# Reading a nanobody interface with a DUF4258 domain-containing protein

The target, a DUF4258 domain-containing protein from Planctomycetia: MTRLPRYNFRTIPSQDVVGGMVTLFQKIRHSVIRNEYLIGFHAAERLEQRGIMEWQAVEGLIGGSLLEERPDARPNALVEVLQVLPDGTEFKAVWAYLKKSETAKLVTVHFFDGCSPWH

The starting binder, a 118-residue nanobody: EVQLVESGGGLVQPGGSLTLSCAASGFTGTIVRMAWYRQAPGKKRELVAGILNNGDPTYMDSVKGRFTISRDNAKNSVYLQMNSLRAEDTAVYYCAAVVFNGRLTRYWGQGTLVTVSS

This is the structural model for those sequences.
Amino acid sequence: MTRLPRYNFRTIPSQDVVGGMVTLFQKIRHSVIRNEYLIGFHAAERLEQRGIMEWQAVEGLIGGSLLEERPDARPNALVEVLQVLPDGTEFKAVWAYLKKSETAKLVTVHFFDGCSPWH
Amino acid sequence: EVQLVESGGGLVQPGGSLTLSCAASGFTGTIVRMAWYRQAPGKKRELVAGILNNGDPTYMDSVKGRFTISRDNAKNSVYLQMNSLRAEDTAVYYCAAVVFNGRLTRYWGQGTLVTVSS
């Protein structure tokens, strides 16, 4: 069972609502803001390997940059987000939206490793 | 072919100001982040400031309040306004861009030298 960290978020900015409709990315951000999120096992493992605390990945979603929405992904709709830690570390996060529970799930993370191109 | 062209480096006295500019061209896809890094002699390259395509900036602690990063999406350009310069700011400054085209790729400029000396 994933940890439920205490995290105070701002209200969702108005630019997250387009044409009166809440996008998949905004639903996921809203779930995180309400502390309705899970950290998947594989994501947790990758974060641990890099010494990154789960709350840092969760906080990074709020100011993250949307790369792609995949509303038809199975088993759940996904977004890919570029997230940046306070130290400037960049990673791609894959978040799912669990519609029944309105819960965001961090499925996995991918780090830049540009100094190791071919190994 | 992707190119990042930096300009604006030079010699300046302590307390002075400089503006660095970087323009990106030749990429396919979307620039999702631009950033400035610096490398002083004998030191590792470090992030100075970054800016996401949504306009959200990040700064290293030692430059907060002195440096301002900004972005012109129409020109695919990033700028670094550097004020209240100190000798410790002396370094080669590198522009970086992260481009998304189904995958993320980071590109680097060739660097521009900033020297802060009396």
């Amino acid at each position: 069972m994933t940890r439920l960290p205490r995290y105070n978020f701002r209200t969702i900015p108005s630019q997250d609502v387009v044409g009166g409709m809440v996008t998949l990315f905004q639903k996921i951000r809203h779930s995180v803001i309400r502390n309705e999120y899970l950290i998947g096992f594989h994501a947790a493992e990758r974060l641990e390997q890099r010494g990154i605390m789960e709350w840092q990945a969760v906080e990074g979603l709020i100011g993250g940059s949307l790369l792609e929405e995949r509303p038809d992904a199975r088993p759940n709709a996904l977004v890919e987000v570029l997230q940046v830690l306070p130290d400037g570390t960049e990673f791609k996060a894959v978040w799912a939206y669990l519609k029944k529970s309105e819960t965001a799930k961090l499925v996995t993370v991918h780090f830049f490793d540009g100094c190791s191109p071919w190994h | 072919e992707v190119q990042l062209v930096e300009s604006g480096g030079g010699l300046v006295q302590p307390g002075g100001s400089l503006t660095l500019s970087c323009a990106a061209s030749g990429f396919t896809g979307t620039i999702v982040r631009m950033a400035w890094y610096r490398q002083a002699p004998g030191k590792k390259r470090e992030l100075v400031a970054g800016i996401l395509n949504n306009g959200d900036p990040t700064y290293m602690d030692s430059v907060k309040g002195r440096f301002t990063i900004s972005r012109d999406n129409a020109k695919n350009s990033v700028y670094l306004q550097m004020n209240s310069l100190r000798a410790e700011d002396t370094a080669v400054y590198y522009c970086a861009a992260v481009v998304f085209n189904g995958r993320l790729t980071r590109y680097w400029g060739q660097g521009t030298l900033v020297t802060v000396s009396s």

The site lies mainly on the target's strands, where hydrophobic L67, L82 and V84 sit among polar S65 and charged E68, E80, E90 and K92. The target also contributes G63 from a helix and G64, P86 and F112 from loops. All structures and binding outcomes here are computed, and none is measured in an experiment.

Each variant makes one edit to the incumbent, the best design so far. Numbering runs sequentially along each chain and follows no antibody scheme.

## 1. R106G

Is the R106G variant expected to bind less well than the incumbent?

Result: Yes, much weaker binding is predicted. In the binder's CDR3, R106 forms a salt bridge with target E90 and rests against target F112. Glycine can supply neither contact, and the variant has no reliably predicted pose. The starting design remains the incumbent.

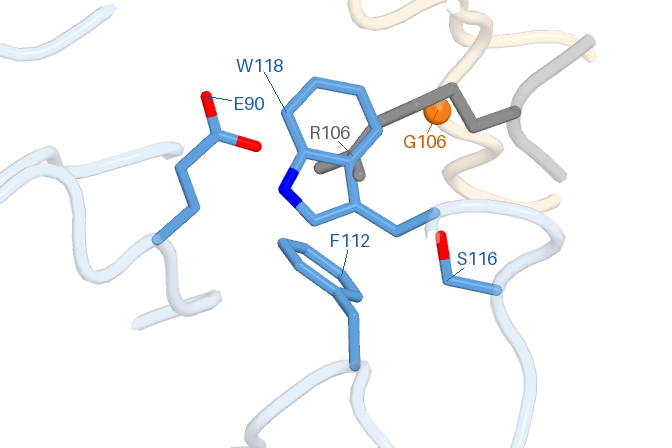
R106G near target E90 and F112, with the old side chain gray, the new residue orange and the target's residues blue. Only one of the repeated predictions is pictured each time, with dashes for its possible hydrogen bonds; the discussion ignores those that don't recur across predictions.

## 2. F100I

How is the F100I variant predicted to bind compared with the incumbent?

Result: It is predicted to bind far more weakly. The binder's F100, in CDR3, lies against target L67, whereas the isoleucine variant cannot be placed with confidence. Both side chains are hydrophobic, which suggests that the ring's reach or flat shape matters.

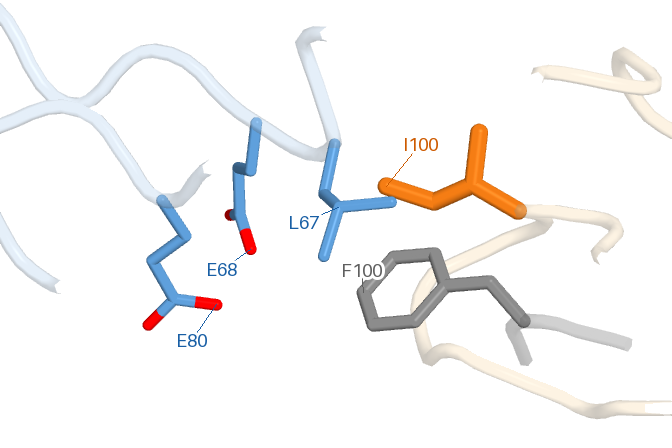
F100I with target L67, E68 and E80.

## 3. V32L

Would ordering V32L be expected to give me a better binder than I have now?

Result: No, a much worse binder is expected. V32 in the binder's CDR1 nestles against target L67 and L82. Leucine adds just one carbon and moves the branch outward, yet no convincing complex emerges. The space may be too snug for it.

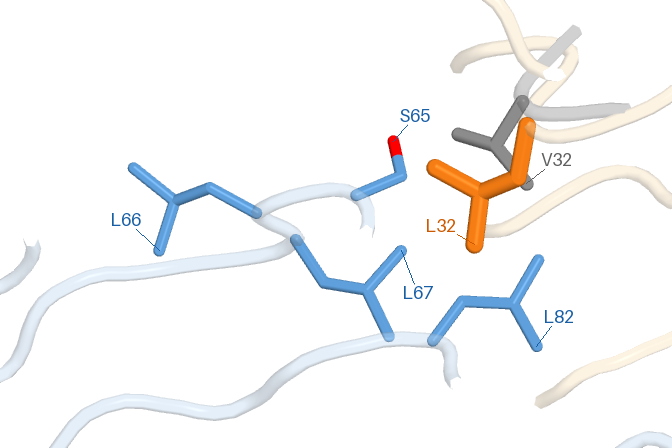
V32L overlaid on the earlier design's pose, with target S65, L66, L67 and L82.

## 4. R106E

Is R106E predicted to weaken or strengthen association with the target?

Result: It greatly weakens the predicted association. The CDR3 arginine pairs with target E90 and touches target F112, while the glutamate variant finds no dependable pose. As with glycine, losing those contacts is a likely reason, and a negative charge may also repel the very carboxylate that arginine attracts.

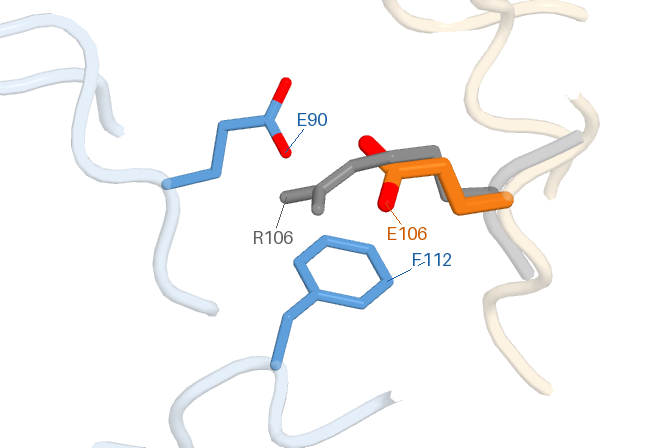
R106E overlaid on the earlier design's pose, with target E90 and F112.

## 5. F100Y

Would weaker binding be expected from F100Y than from the incumbent?

Result: No, better binding is predicted. Tyrosine keeps this CDR3 ring against target L67 and adds a hydrogen bond to target E68. Its hydroxyl probably explains the gain, reaching a polar partner without giving up the packing. F100Y is carried forward in the new incumbent.

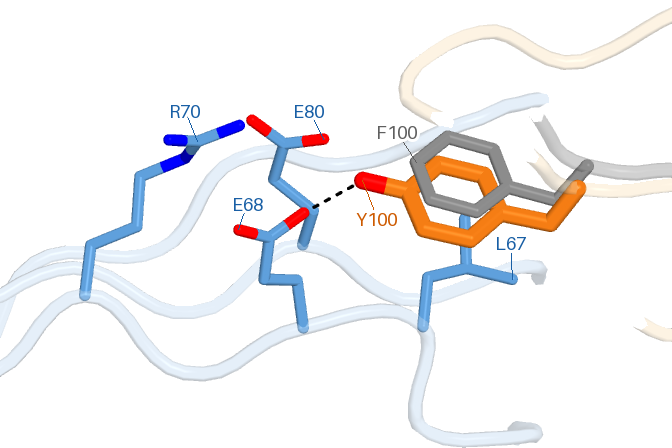
F100Y with target L67, E68, R70 and E80.

## 6. V98M

How does the modelled binding of V98M compare with the incumbent's?

Result: It is modelled to bind more weakly. The binder's V98, in CDR3, touches target F112. Methionine keeps that contact and also reaches target L82 and E90, so the contacts alone do not explain the decline. Confining a longer, more flexible side chain may carry a cost.

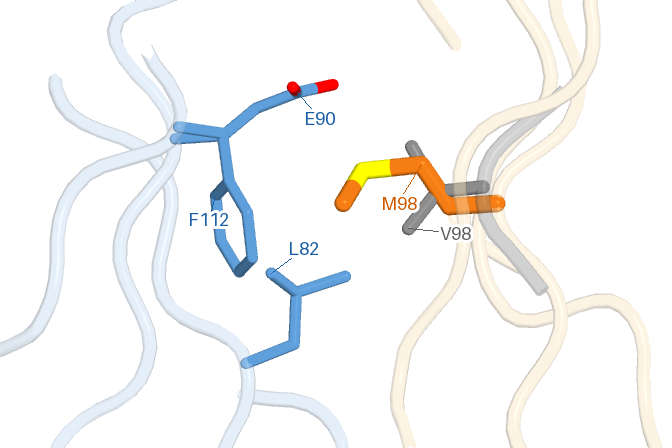
V98M with target L82, E90 and F112.

## 7. D56N

Would ordering D56N be expected to give me a better binder than the incumbent?

Result: Yes, a far better binder is predicted. D56 in the binder's CDR2 only grazes target G63, while asparagine hydrogen-bonds to that residue's backbone. The amide can donate a hydrogen bond, unlike a charged aspartate, and is easier to withdraw from water; either could help. D56N joins F100Y in the incumbent.

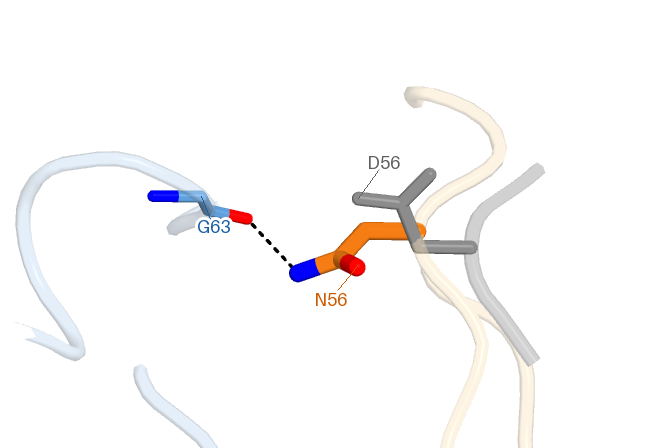
D56N beside target G63.

## 8. T58V

Does T58V weaken or strengthen the computed association with the target?

Result: It sharply weakens the computed association. The incumbent's T58, in CDR2, sits against target V84, but the valine variant has no trustworthy placement. Valine is nearly the same shape, with a methyl in place of the hydroxyl. That hydroxyl appears important, although the contacts do not show why.

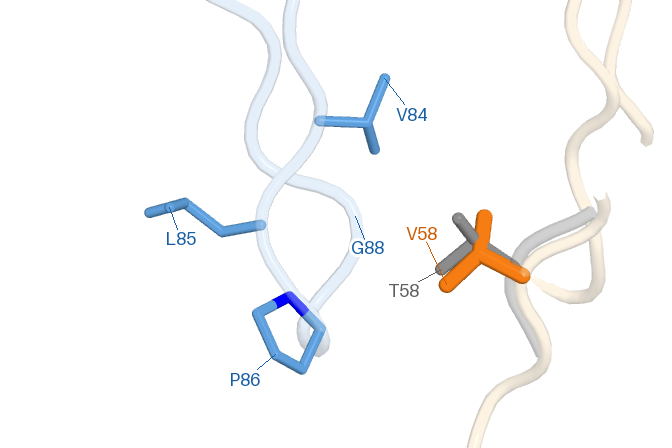
T58V overlaid on the earlier design's pose, with target V84, L85, P86 and G88.

## 9. Y100G

Is Y100G expected to bind the target less well than the incumbent?

Result: Yes, far weaker binding is predicted. Glycine removes the CDR3 side chain that meets target L67 and hydrogen-bonds to target E68, and the pose becomes uncertain. Extra flexibility in the loop may compound the loss of the ring.

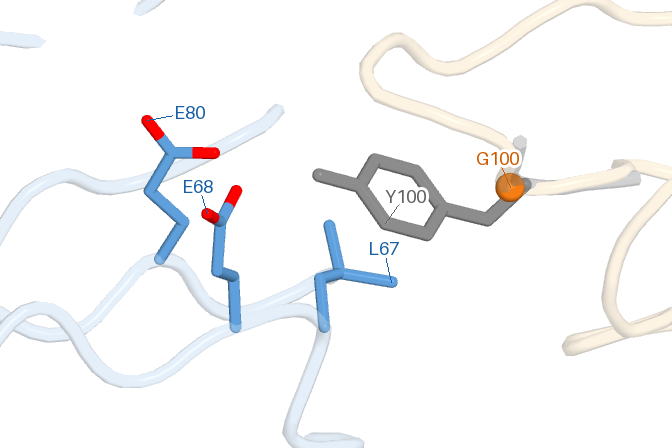
Y100G with target L67, E68 and E80.

## 10. L104K

How is the L104K variant expected to bind relative to the incumbent?

Result: It is expected to bind much more weakly. The binder's L104, in CDR3, fits against target L67, K92 and F112. With lysine, no reliable complex is predicted. A positive charge is plausibly unwelcome between two hydrophobic side chains and another lysine.

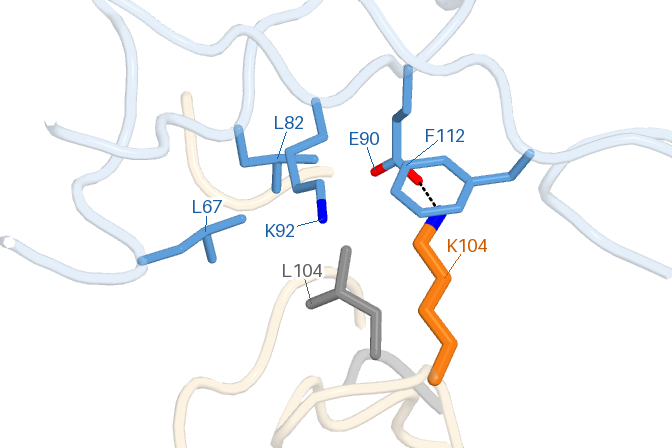
L104K with target L67, L82, E90, K92 and F112.

## 11. L52Y

Would ordering L52Y give me a better predicted binder than I have now?

Result: No, it is predicted to be far worse. L52 in the binder's CDR2 covers target G64, S65, L82 and V84. Tyrosine retains these, reaches target G63 and hydrogen-bonds to the backbone of target V84, while binder R33 gains contact with target L82. These additions leave the outcome unexplained, though fitting the large ring may introduce strain.

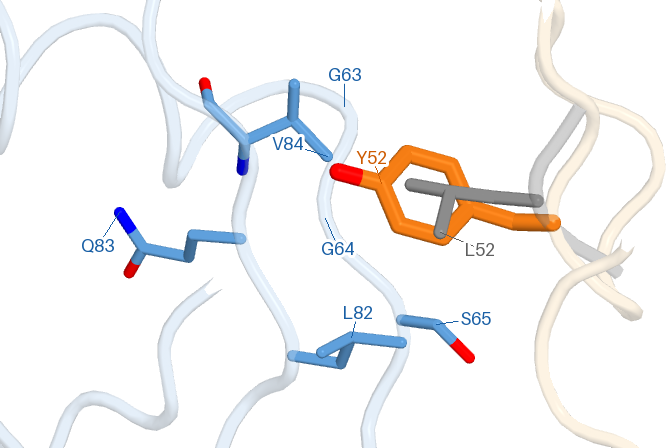
L52Y with target G63, G64, S65, L82 and V84.

## 12. L52I

Is L52I expected to weaken or strengthen the binder's association with the target?

Result: It is expected to weaken it greatly. Where the CDR2 leucine sits firmly on target G64, S65, L82 and V84, isoleucine only brushes G63, G64 and V84. The binder shifts, and its N53 and N56 lose their hydrogen bonds to target S65 and the G63 backbone, respectively. Together with L52Y, this suggests that leucine's particular shape matters.

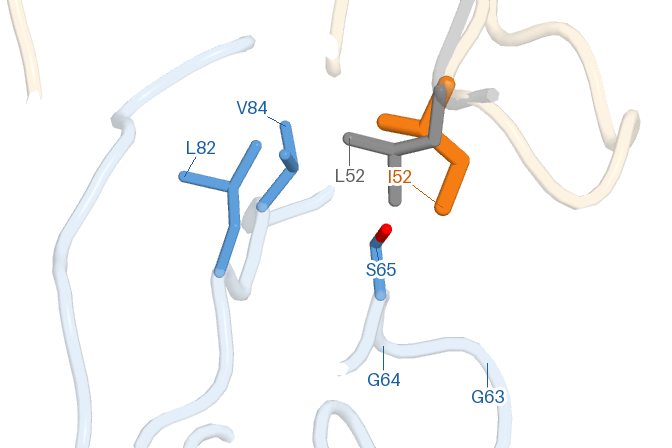
L52I with target G63, G64, S65, L82 and V84.

## 13. N54D

Would the N54D variant be expected to bind less well than the incumbent?

Result: Yes, a large loss of binding is predicted. N54 in the binder's CDR2 hydrogen-bonds to the backbone of target G63 and G64. Aspartate makes no lasting contact, and binder L52 loses its hold on target L82 and V84. As at position 56, a neutral amide seems to suit this stretch of backbone better than a carboxylate.

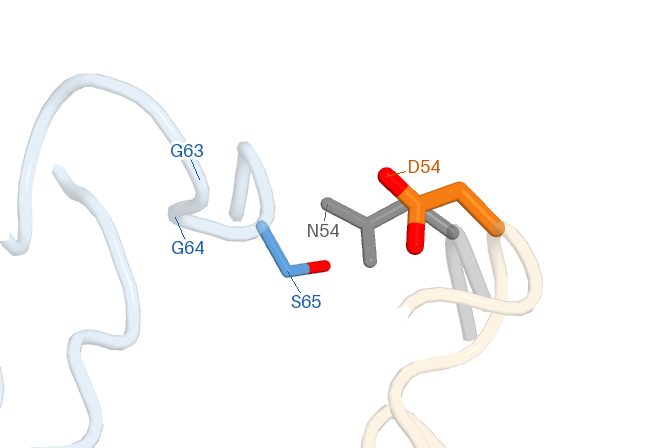
N54D with target G63, G64 and S65.

## 14. N54Q

How is N54Q predicted to bind compared with the incumbent?

Result: It is predicted to bind more weakly. Glutamine gives up the CDR2 asparagine's bonds to the backbone of target G63 and G64, and merely skims target G64 and S65. Binder L52 also loses contact with target S65. The extra methylene probably carries the amide out of position.

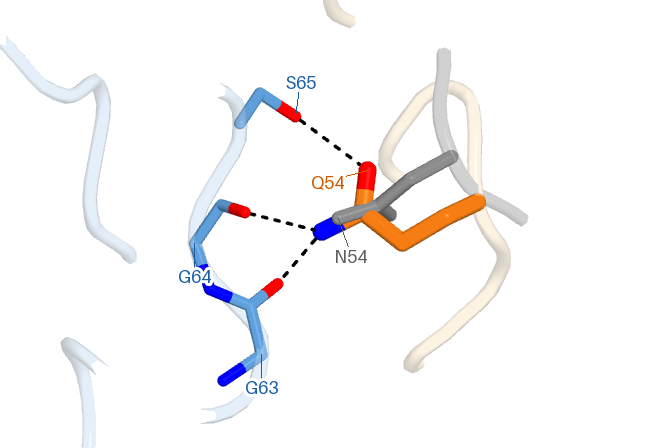
N54Q with target G63, G64 and S65.

## 15. T58K

If I ordered T58K, would I have a better predicted binder than the incumbent?

Result: No, a much worse one is expected. The CDR2 threonine lies against target V84, and with lysine there is no well-defined pose. A long, charged side chain may not fit. Since valine also fares badly, both small size and the hydroxyl may count here.

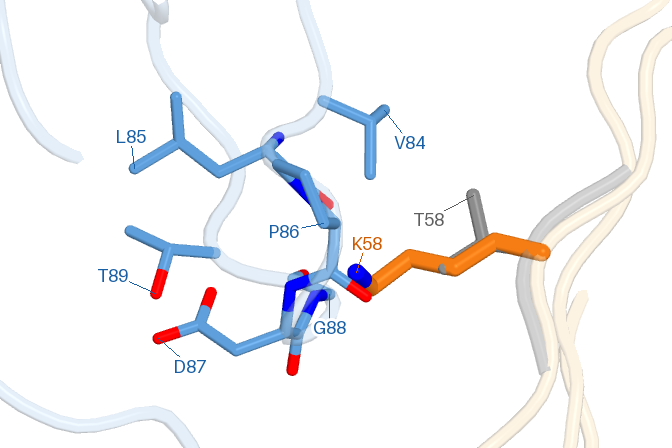
T58K overlaid on the earlier design's pose, with target V84 through T89.

## 16. N53L

Does N53L weaken or strengthen the modelled association with the target?

Result: It severely weakens the modelled association. The binder's N53, in CDR2, hydrogen-bonds to target S65, which leucine hardly touches. Binder T58 gains contact with target P86, but this apparently cannot make up for replacing a polar partner with a hydrocarbon.

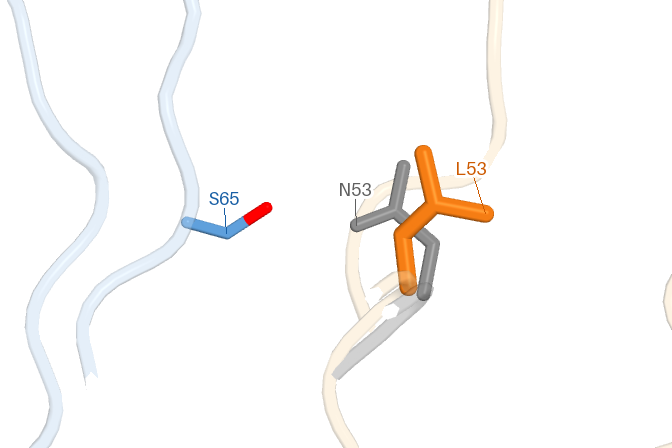
N53L beside target S65, with the earlier binder overlaid on the variant's pose.

## 17. N54T

Is weaker binding expected from N54T than from the incumbent?

Result: No, comparable binding is predicted. Threonine keeps this CDR2 position's hydrogen bond to the backbone of target G63, drops the one to G64 and leans on target S65. Meanwhile, binder L52 loses contact with S65, and binder N56 loses its bond to G63. The gains and losses seem to balance, and the incumbent keeps N54.

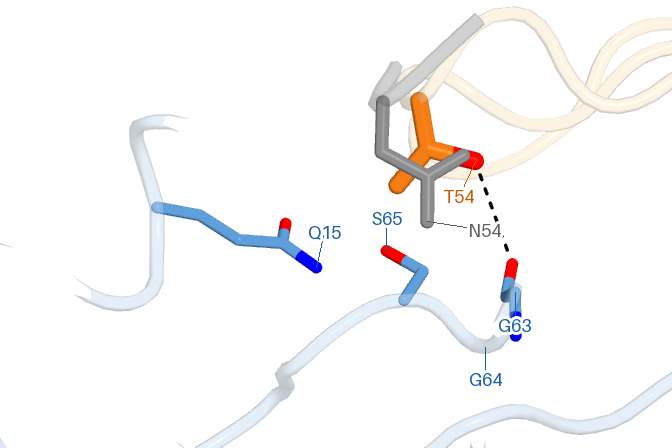
N54T with target Q15, G63, G64 and S65.

## 18. Y100R

How does the computed binding of Y100R compare with the incumbent's?

Result: It is computed to be far weaker. The CDR3 tyrosine's packing with target L67 and hydrogen bond to E68 give way to salt bridges with target E68 and E80, close to the like charge of target R70.

The binder moves: its V32 leaves target L67 and L82, and its R33 trades target V84 for L82. Binder Y37 gains a hydrogen bond to target E90, and binder L47 meets target V84. Lost packing and charge repulsion plausibly outweigh the new contacts.

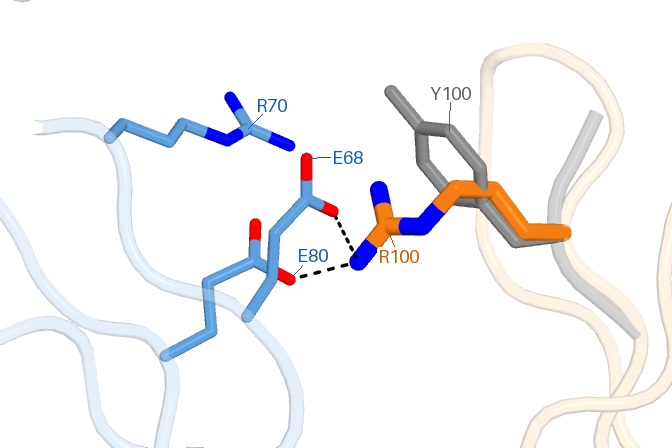
Y100R with target E68, R70 and E80, with the earlier binder overlaid on the variant's pose.

## What this target wants from a binder

The best design carries F100Y and D56N: EVQLVESGGGLVQPGGSLTLSCAASGFTGTIVRMAWYRQAPGKKRELVAGILNNGNPTYMDSVKGRFTISRDNAKNSVYLQMNSLRAEDTAVYYCAAVVYNGRLTRYWGQGTLVTVSS

It is predicted to bind far better than the starting design, and its interface is modelled with confidence.

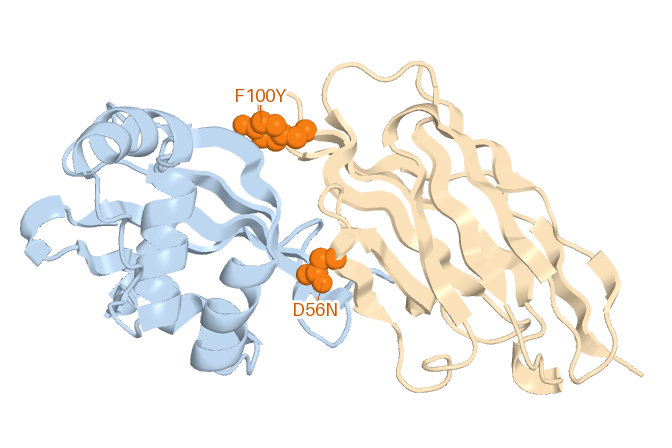
The final complex, with the target pale blue, the binder pale orange and the side chains changed by D56N and F100Y as orange spheres.

The predictions favor closely fitted side chains over the target's L67, L82, V84 and F112. The binder supplies compact valines at 32 and 98, leucines at 52 and 104, and an aromatic ring at 100, preferably a tyrosine that also bonds to target E68. Binder R33 and R106 both form salt bridges with target E90, and framework L47 rests on target G88, although no variant tests R33 or L47.

Along target G63 to S65, the predictions favor short, neutral hydrogen-bonding side chains: asparagines at binder positions 53, 54 and 56, with threonine a comparable option at 54. Beside target V84, they prefer threonine at binder position 58 to valine or lysine.

They argue against aspartate at binder positions 54 and 56, a positive charge at 100 or 104, and losing the arginine at 106, the ring at 100 or the amide at 53. They also disfavor the longer or differently branched side chains tried at 32, 52, 54 and 98, even when those touch more of the target.